Tuning a Minibinder Against a Ferric Uptake Regulator

The target is the ferric uptake regulation protein from Tepidiphilus: MNDPDFSRCIRDAGGRVTAARLAVLRCLAAAEEPLTPDEVLEHLTQTPGHVPDRVTIYRAIDWLSAHGLVRRLATVGRAARYEPVEDREAHAHFQCRRCGQTRCLPAPSPPLPTLPPGYVAERVELVIHGLCAACRAGENA

The starting design is a 72-residue minibinder: MERLFTLSQLFDGYLIAKLSDDEEAKARFMALLRENFGDFDEELFERLLDEDDDDDFSKAFKAAERAFERRA

Predicted structure:
Amino acid sequence: MNDPDFSRCIRDAGGRVTAARLAVLRCLAAAEEPLTPDEVLEHLTQTPGHVPDRVTIYRAIDWLSAHGLVRRLATVGRAARYEPVEDREAHAHFQCRRCGQTRCLPAPSPPLPTLPPGYVAERVELVIHGLCAACRAGENA
Amino acid sequence: MERLFTLSQLFDGYLIAKLSDDEEAKARFMALLRENFGDFDEELFERLLDEDDDDDFSKAFKAAERAFERRA
């Protein structure tokens, strides 16, 4: 996805195209894994150019999440992570209980349960909790 | 009377807690906002947050800060 696509997504959601909203979308779209708000800010402050201030970036993340352009991933005892909402198949995320790193796994195709009549699914998450390879190796060392 | 925290510090703290899905921290920051800035509540927070233009947000936030200074 490129910059004209990001601007169109923001306008289609009913919002003003701001530098902060674009910067956050670019940052999350370029990331290979979901990021916390602090990681987004860190990445943007390392990028050349004019960077909106801290509160403006956080407001942009909140706006994008509230309008369905980014997805907040559930996190137990750790900062929430964000990723762009694309027309993608459902993904599994692995969360390490030791270091907290979240990793996107290849999109699994498990059968989803059939909902009872009259129920509407708005969101489905698959999160696997465990130890990453590095943390497992450290426990055995 | 002296305030222990600025409006900016508490606003940022609540926003970070919101983004982190940390309901305990959200409750603590809202309590501090109400203690230090009287009429501040979740409705005012959401109105400031929902400003679509970042310059308009900055102006509205400064206006809120001045209004609370007058009441102190």
């Amino acid at each position: 996805m490129n910059d004209p696509d990001f601007s169109r997504c923001i306008r289609d959601a009913g919002g003003r195209v701001t530098a902060a909203r674009l910067a956050v979308l670019r940052c999350l779209a370029a990331a290979e894994e979901p990021l916390t708000p602090d990681e987004v800010l860190e990445h943007l402050t390392q990028t050349p150019g004019h960077v909106p201030d801290r509160v403006t970036i956080y407001r942009a993340i909140d706006w994008l999440s509230a309008h369905g352009l980014v997805r907040r991933l559930a996190t137990v005892g750790r900062a929430a992570r964000y990723e762009p909402v694309e027309d993608r198949e459902a993904h599994a995320h692995f969360q390490c209980r030791r270091c907290g790193q979240t990793r996107c796994l290849p999109a699994p195709s498990p059968p989803l349960p059939t909902l009872p009549p009259g129920y509407v699914a708005e969101r489905v998450e698959l999160v696997i909790h465990g130890l990453c390879a590095a943390c497992r190796a450290g426990e055995n060392a | 009377m002296e305030r222990l925290f600025t409006l900016s510090q508490l606003f940022d703290g609540y926003l970070i807690a919101k983004l982190s899905d940390d309901e305990e921290a959200k409750a603590r920051f809202m309590a501090l906002l109400r203690e230090n800035f009287g009429d501040f509540d979740e409705e005012l927070f959401e109105r400031l947050l929902d400003e679509d233009d970042d310059d308009d947000f900055s102006k509205a936030f400064k206006a809120a800060e001045r209004a609370f200074e007058r009441r102190a």

The site centers on a target helix bearing V55, T56, Y58, R59, I61 and D62, with R16, R21, P37, R72 and Y82 nearby. It combines nonpolar surface with several positively charged arginines. The binder meets it with helix 1 and with a stretch running from helix 3 through a loop into helix 4. All structures and binding outcomes here are computed predictions, with no affinity measurements behind them.

The mutant K18Y, L49E, D52E, D54P is a far poorer predicted binder than the starting design and has no reliable pose. Originally, binder K18 in helix 1 pairs with target D62, L49 in helix 3 rests against target R59, loop residue D52 pairs with target R21, and D54 in helix 4 pairs with target R59. With so much altered, no single replacement can be blamed.

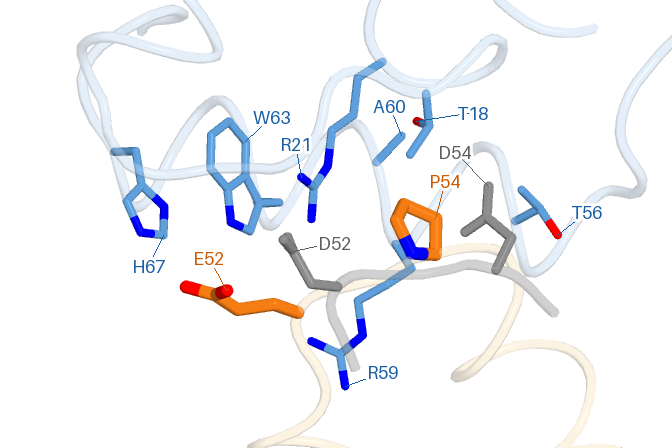
D52E and D54P near target R21, T56 and R59, with old side chains gray, new ones orange and target residues blue. Dashes in these pictures mark polar contacts in a single prediction; a bond that most other predictions lack is treated as absent in the text.

Combining L19W with D52Y also gives a much poorer predicted binder, with no dependable placement. L19, in helix 1, nestles among target P37, Y58, I61, D62 and Y82. Tryptophan may be too large there, while tyrosine at 52 gives up the charge that pairs with target R21.

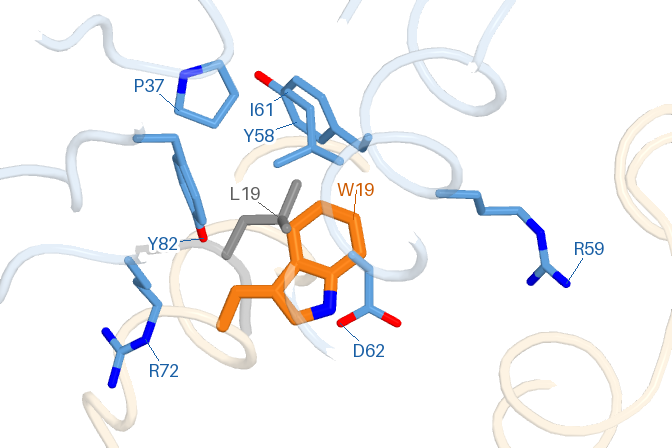
L19W among target P37, Y58, I61 and Y82.

With F11Y and L19F, predicted binding is far poorer and the pose uncertain. F11, in helix 1, lies against target V55, so tyrosine brings a hydroxyl to a nonpolar contact. Phenylalanine keeps position 19 hydrophobic, but its rigid ring may fit less well than branched leucine.

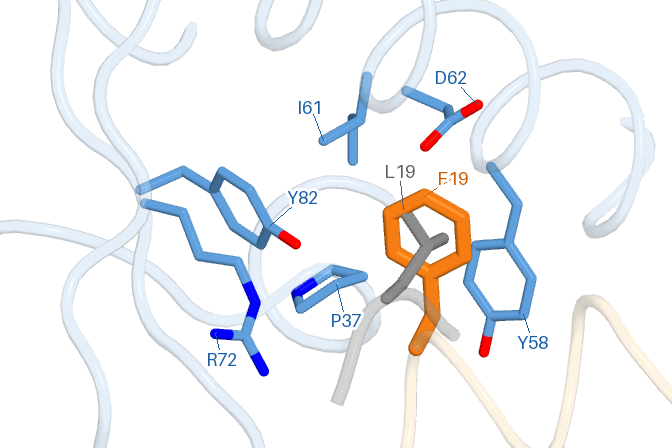
L19F beside target P37, Y58 and I61.

The pair D53W and F57R makes a far poorer predicted binder that cannot be placed reliably. Binder D53, in the loop, forms a salt bridge with target R16, and F57 in helix 4 covers target V55 and R59. The mutant removes an acid and adds a positive charge, both plausibly unwelcome near arginines.

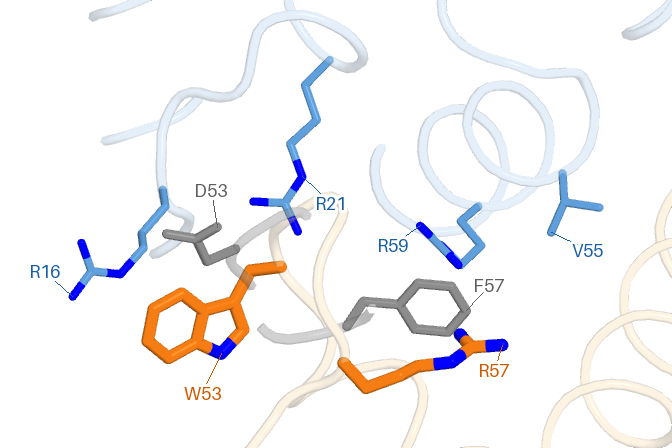
D53W and F57R with target R16, V55 and R59.

L15W together with F57E is likewise a much poorer predicted binder, lacking a credible pose. L15, in helix 1, packs against target Y58 and R59. Tryptophan may crowd them, and glutamate at 57, though opposite in charge to the arginine, is a poor substitute for a ring against target V55.

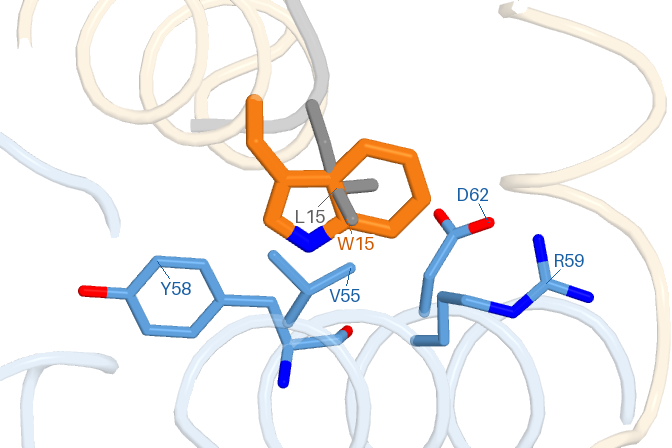
L15W next to target Y58, R59 and D62.

On its own, D53K yields a far poorer predicted binder, and its position on the target is unresolved. The acid that pairs with target R16 becomes a base, so attraction probably turns into repulsion.

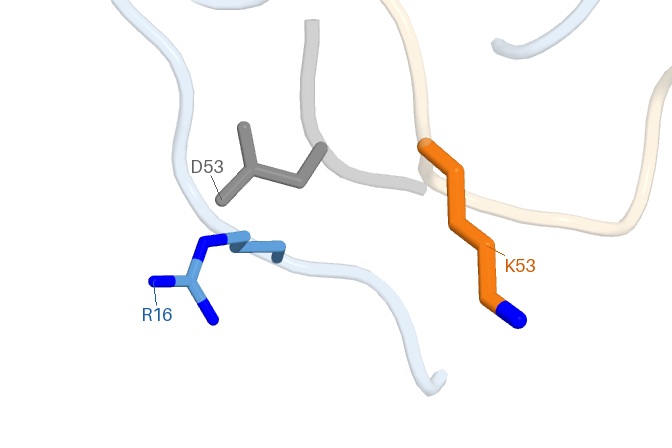
D53K near target R16, with the mutant laid onto the earlier design's pose.

The single replacement K18Y is enough to make a far poorer predicted binder with no settled pose. Tyrosine cannot reproduce the lysine's salt bridge to target D62, which suggests that this charge pair matters, although the ring's bulk could also interfere.

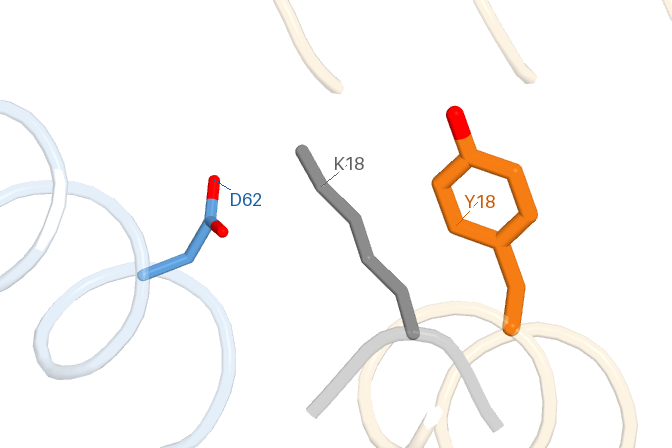
K18Y beside target D62.

S20N, in helix 1, produces a better predicted binder and becomes the current lead. Serine only grazes target R78, A79 and A80. The longer asparagine packs against A79 and hydrogen-bonds to the backbone of A80, while binder I16 gains contact with target P37. An amide seems well suited to this loop, where the backbone offers a polar partner.

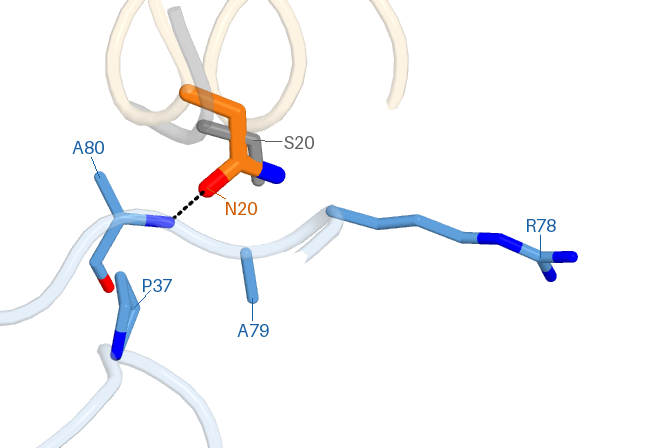
S20N beside target R78, A79 and A80.

Adding N20V, L49W, D53Q and F57E to the current lead gives a far poorer predicted binder with no trustworthy pose. Valine lacks the amide that bonds to target A80, and glutamine lacks the charge that pairs with target R16. Both hydrophobic side chains at 49 and 57, which flank target R59, change as well, so the causes cannot be separated.

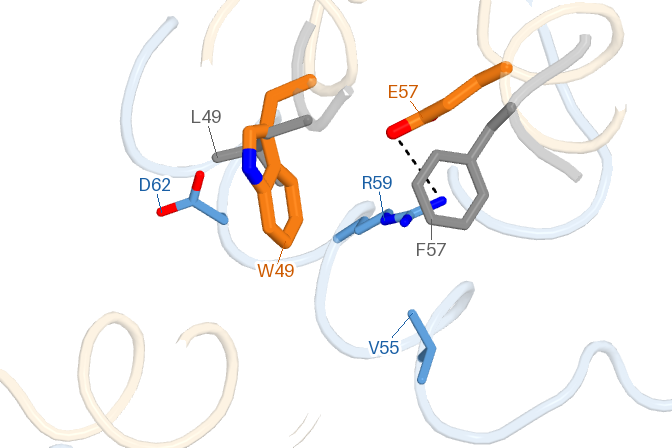
L49W and F57E around target V55 and R59.

The mutant L15W, D52W is a much poorer predicted binder, again without a clear placement. One tryptophan displaces the leucine on target Y58 and R59. The other displaces an aspartate that both pairs with target R21 and hydrogen-bonds to the backbone of target R16. Crowding or lost polar contacts could be responsible.

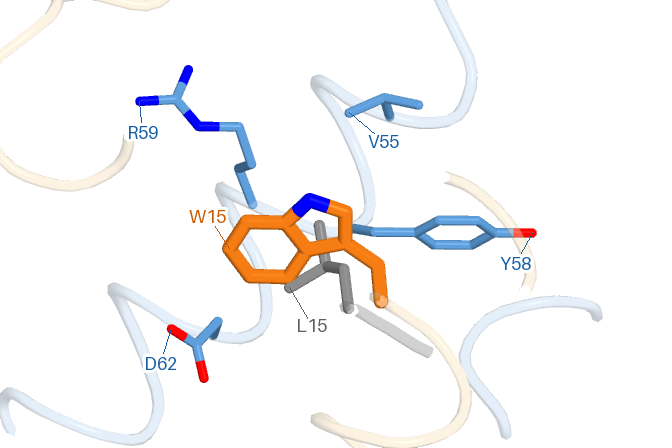
L15W against target V55, Y58 and R59.

L48I, in helix 3, makes a poorer predicted binder. Either side chain merely brushes target R59, but binder L49 stops packing on that arginine and binder I16 loses target P37. Isoleucine branches close to the backbone and may shift the helix, an indirect effect on the interface.

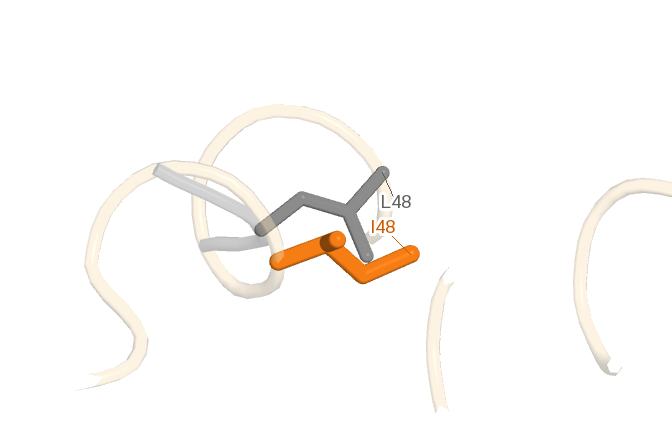
L48I, with no target residue close enough to be drawn.

S8Q, in helix 1, leaves predicted binding about the same, and the current lead stands. Neither residue makes lasting contact with the target. Binder K18 loses its packing on target D62 but keeps the salt bridge, apparently at little cost.

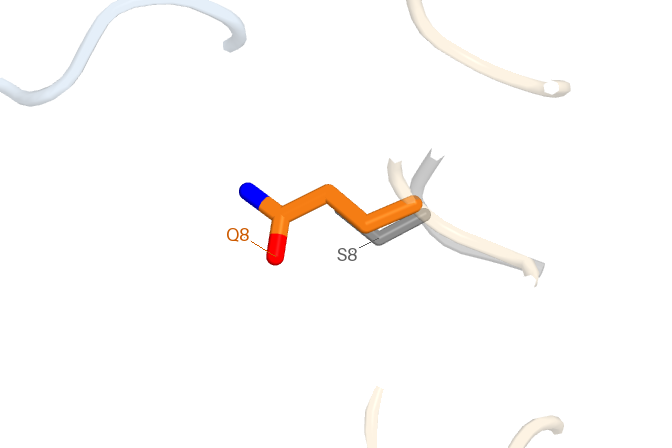
S8Q, with no target residue near enough to be shown.

Together, D12E and I16L in helix 1 give a better predicted binder, which takes over as the current lead. Aspartate at 12 scarcely reaches the target, whereas glutamate packs on target R54, V55 and Y58 and forms a salt bridge with R54. Leucine at 16 keeps the contacts with target P37 and Y58. Elsewhere, the backbone of binder D52 gains a hydrogen bond to target R21, and K18 loses its packing on target D62. Glutamate's extra reach is an appealing explanation, but neither replacement is tested alone.

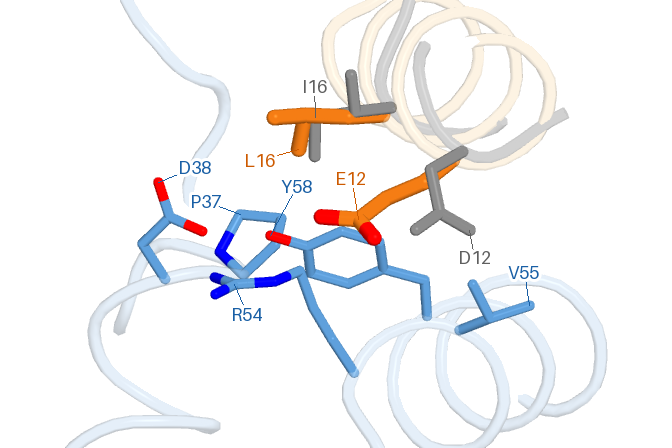
D12E and I16L facing target P37, R54, V55 and Y58.

A poorer predicted binder results from F45L, D54E, S58E and A72Q. Binder positions 45 in helix 3, 58 in helix 4 and 72 at the chain's end stay clear of the target, and E54 retains the contacts with target T56 and R59. However, binder L49 loses its packing and backbone hydrogen bond to target R59, and D52 loses its backbone bond to target R21. This region may have shifted, and renewed packing by binder K18 evidently does not compensate.

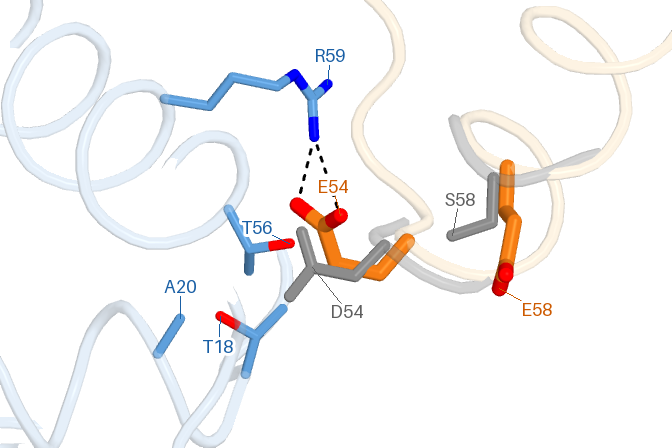
D54E and S58E with target T56 and R59.

Pairing L44E with D54E makes a far poorer predicted binder. E54 still pairs with target R59 but no longer packs on T56, and binder L49 and D52 again lose contacts. Position 44, in helix 3, does not engage the target, though a charge replacing leucine could disturb the binder's own fold. Keeping the salt bridge is not sufficient here.

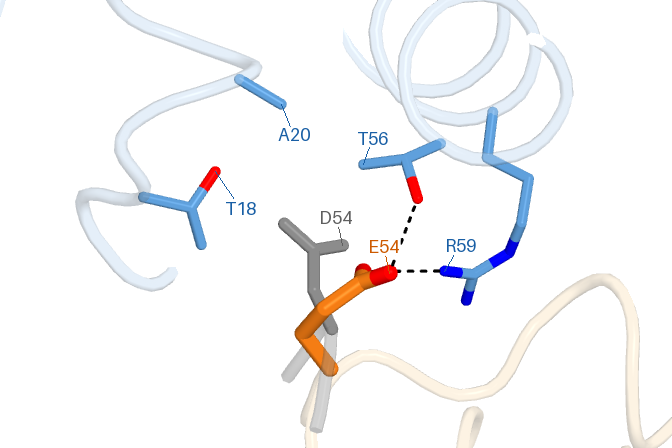
D54E near target T18, T56 and R59.

The combination S8Q, D21G, E51R and K59R is a better predicted binder and is carried forward as the current lead. Binder loop residue 21 gives up its salt bridge with target R72, while the backbone of K18 gains a hydrogen bond to that arginine and L15 gains contact with target D62. Loop position 51 bonds to target R59 through its backbone, which may explain why a charge reversal is tolerated. Binder positions 8 and 59 make no persistent contact. Glycine might let the end of helix 1 settle differently, but no replacement can be credited individually.

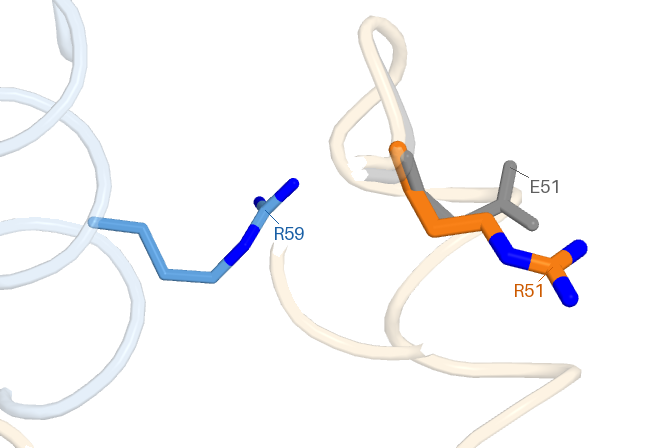
E51R beside target R59.

With F11Y, L16K, L19E and R51E, the design becomes a far poorer predicted binder with no convincing pose. Position 51 simply returns to its earlier residue. The other replacements put a hydroxyl against target V55 and charges against target P37, Y58 and I61, probably spoiling the hydrophobic face of helix 1.

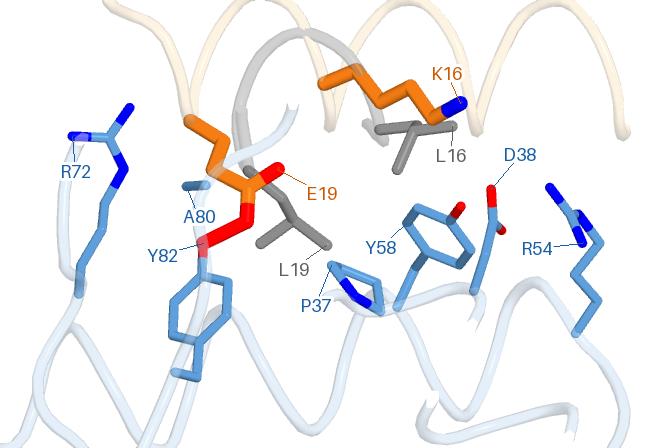
L19E and L16K around target P37, Y58 and Y82.

L15Q alone gives a much poorer predicted binder. Leucine packs on target Y58, R59 and D62, but glutamine retains only Y58. Since the mutants carrying tryptophan here also fare badly, the position appears to favor a nonpolar side chain of moderate size.

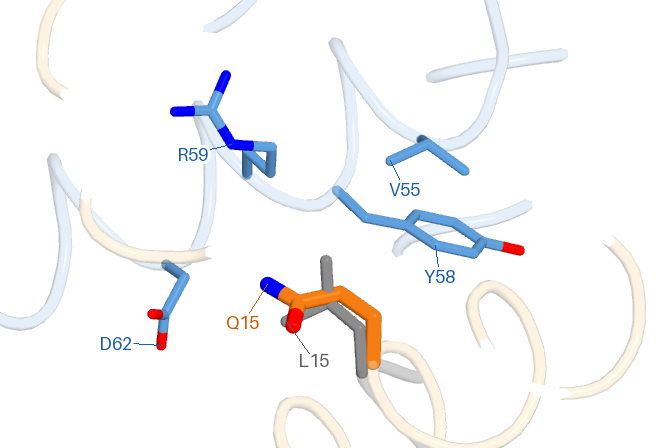
L15Q beside target Y58, R59 and D62.

Reversing a charge with D54K makes a far poorer predicted binder. The contacts with target T56 and R59 disappear, and lysine only skims target H50. Binder D52 and D53 also lose some of their hold on target R16, suggesting that the aspartate at 54 helps position the adjoining acidic loop.

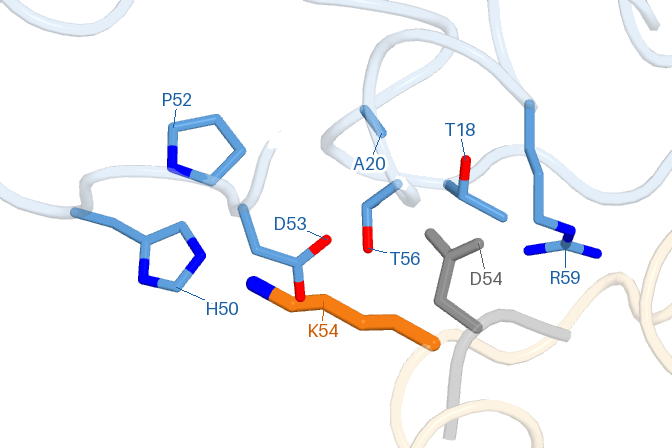
D54K with target H50, T56 and R59.

The best design overall carries S8Q, D12E, I16L, S20N, D21G, E51R and K59R. It is a far better predicted binder than the starting design, with a confidently modelled interface.

Its sequence is: MERLFTLQQLFEGYLLAKLNGDEEAKARFMALLRENFGDFDEELFERLLDRDDDDDFSRAFKAAERAFERRA

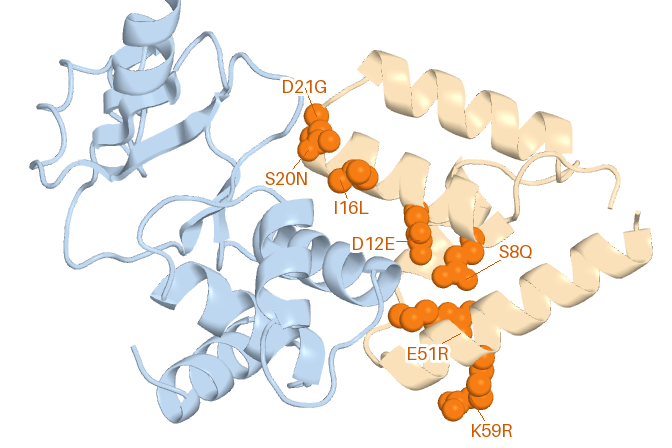
The whole final complex, with the target pale blue, the binder pale orange and side chains that differ from the start as orange spheres.

The predictions favor a hydrophobic face on helix 1, with binder F11 on target V55 and leucines at 15, 16 and 19 around target Y58. Binder L49 and F57 add nonpolar packing on target R59. Around this face, the favored polar residues are lysine at 18 for target D62, asparagine at 20 for the backbone of target A80, and glutamate at 12, which packs on target R54 and V55 although its salt bridge does not persist in the best design. Aspartates at binder positions 52, 53 and 54 match target R21, R16 and R59, respectively.

The clearest things to avoid, each shown by a single replacement, are lysine at 53 or 54, tyrosine at 18, glutamine at 15 and isoleucine at 48. Aromatic residues at 15, 19 or 52, charges on the hydrophobic face and glutamate at 54 also accompany poorer predicted binding, but only in combinations, so those warnings are less certain.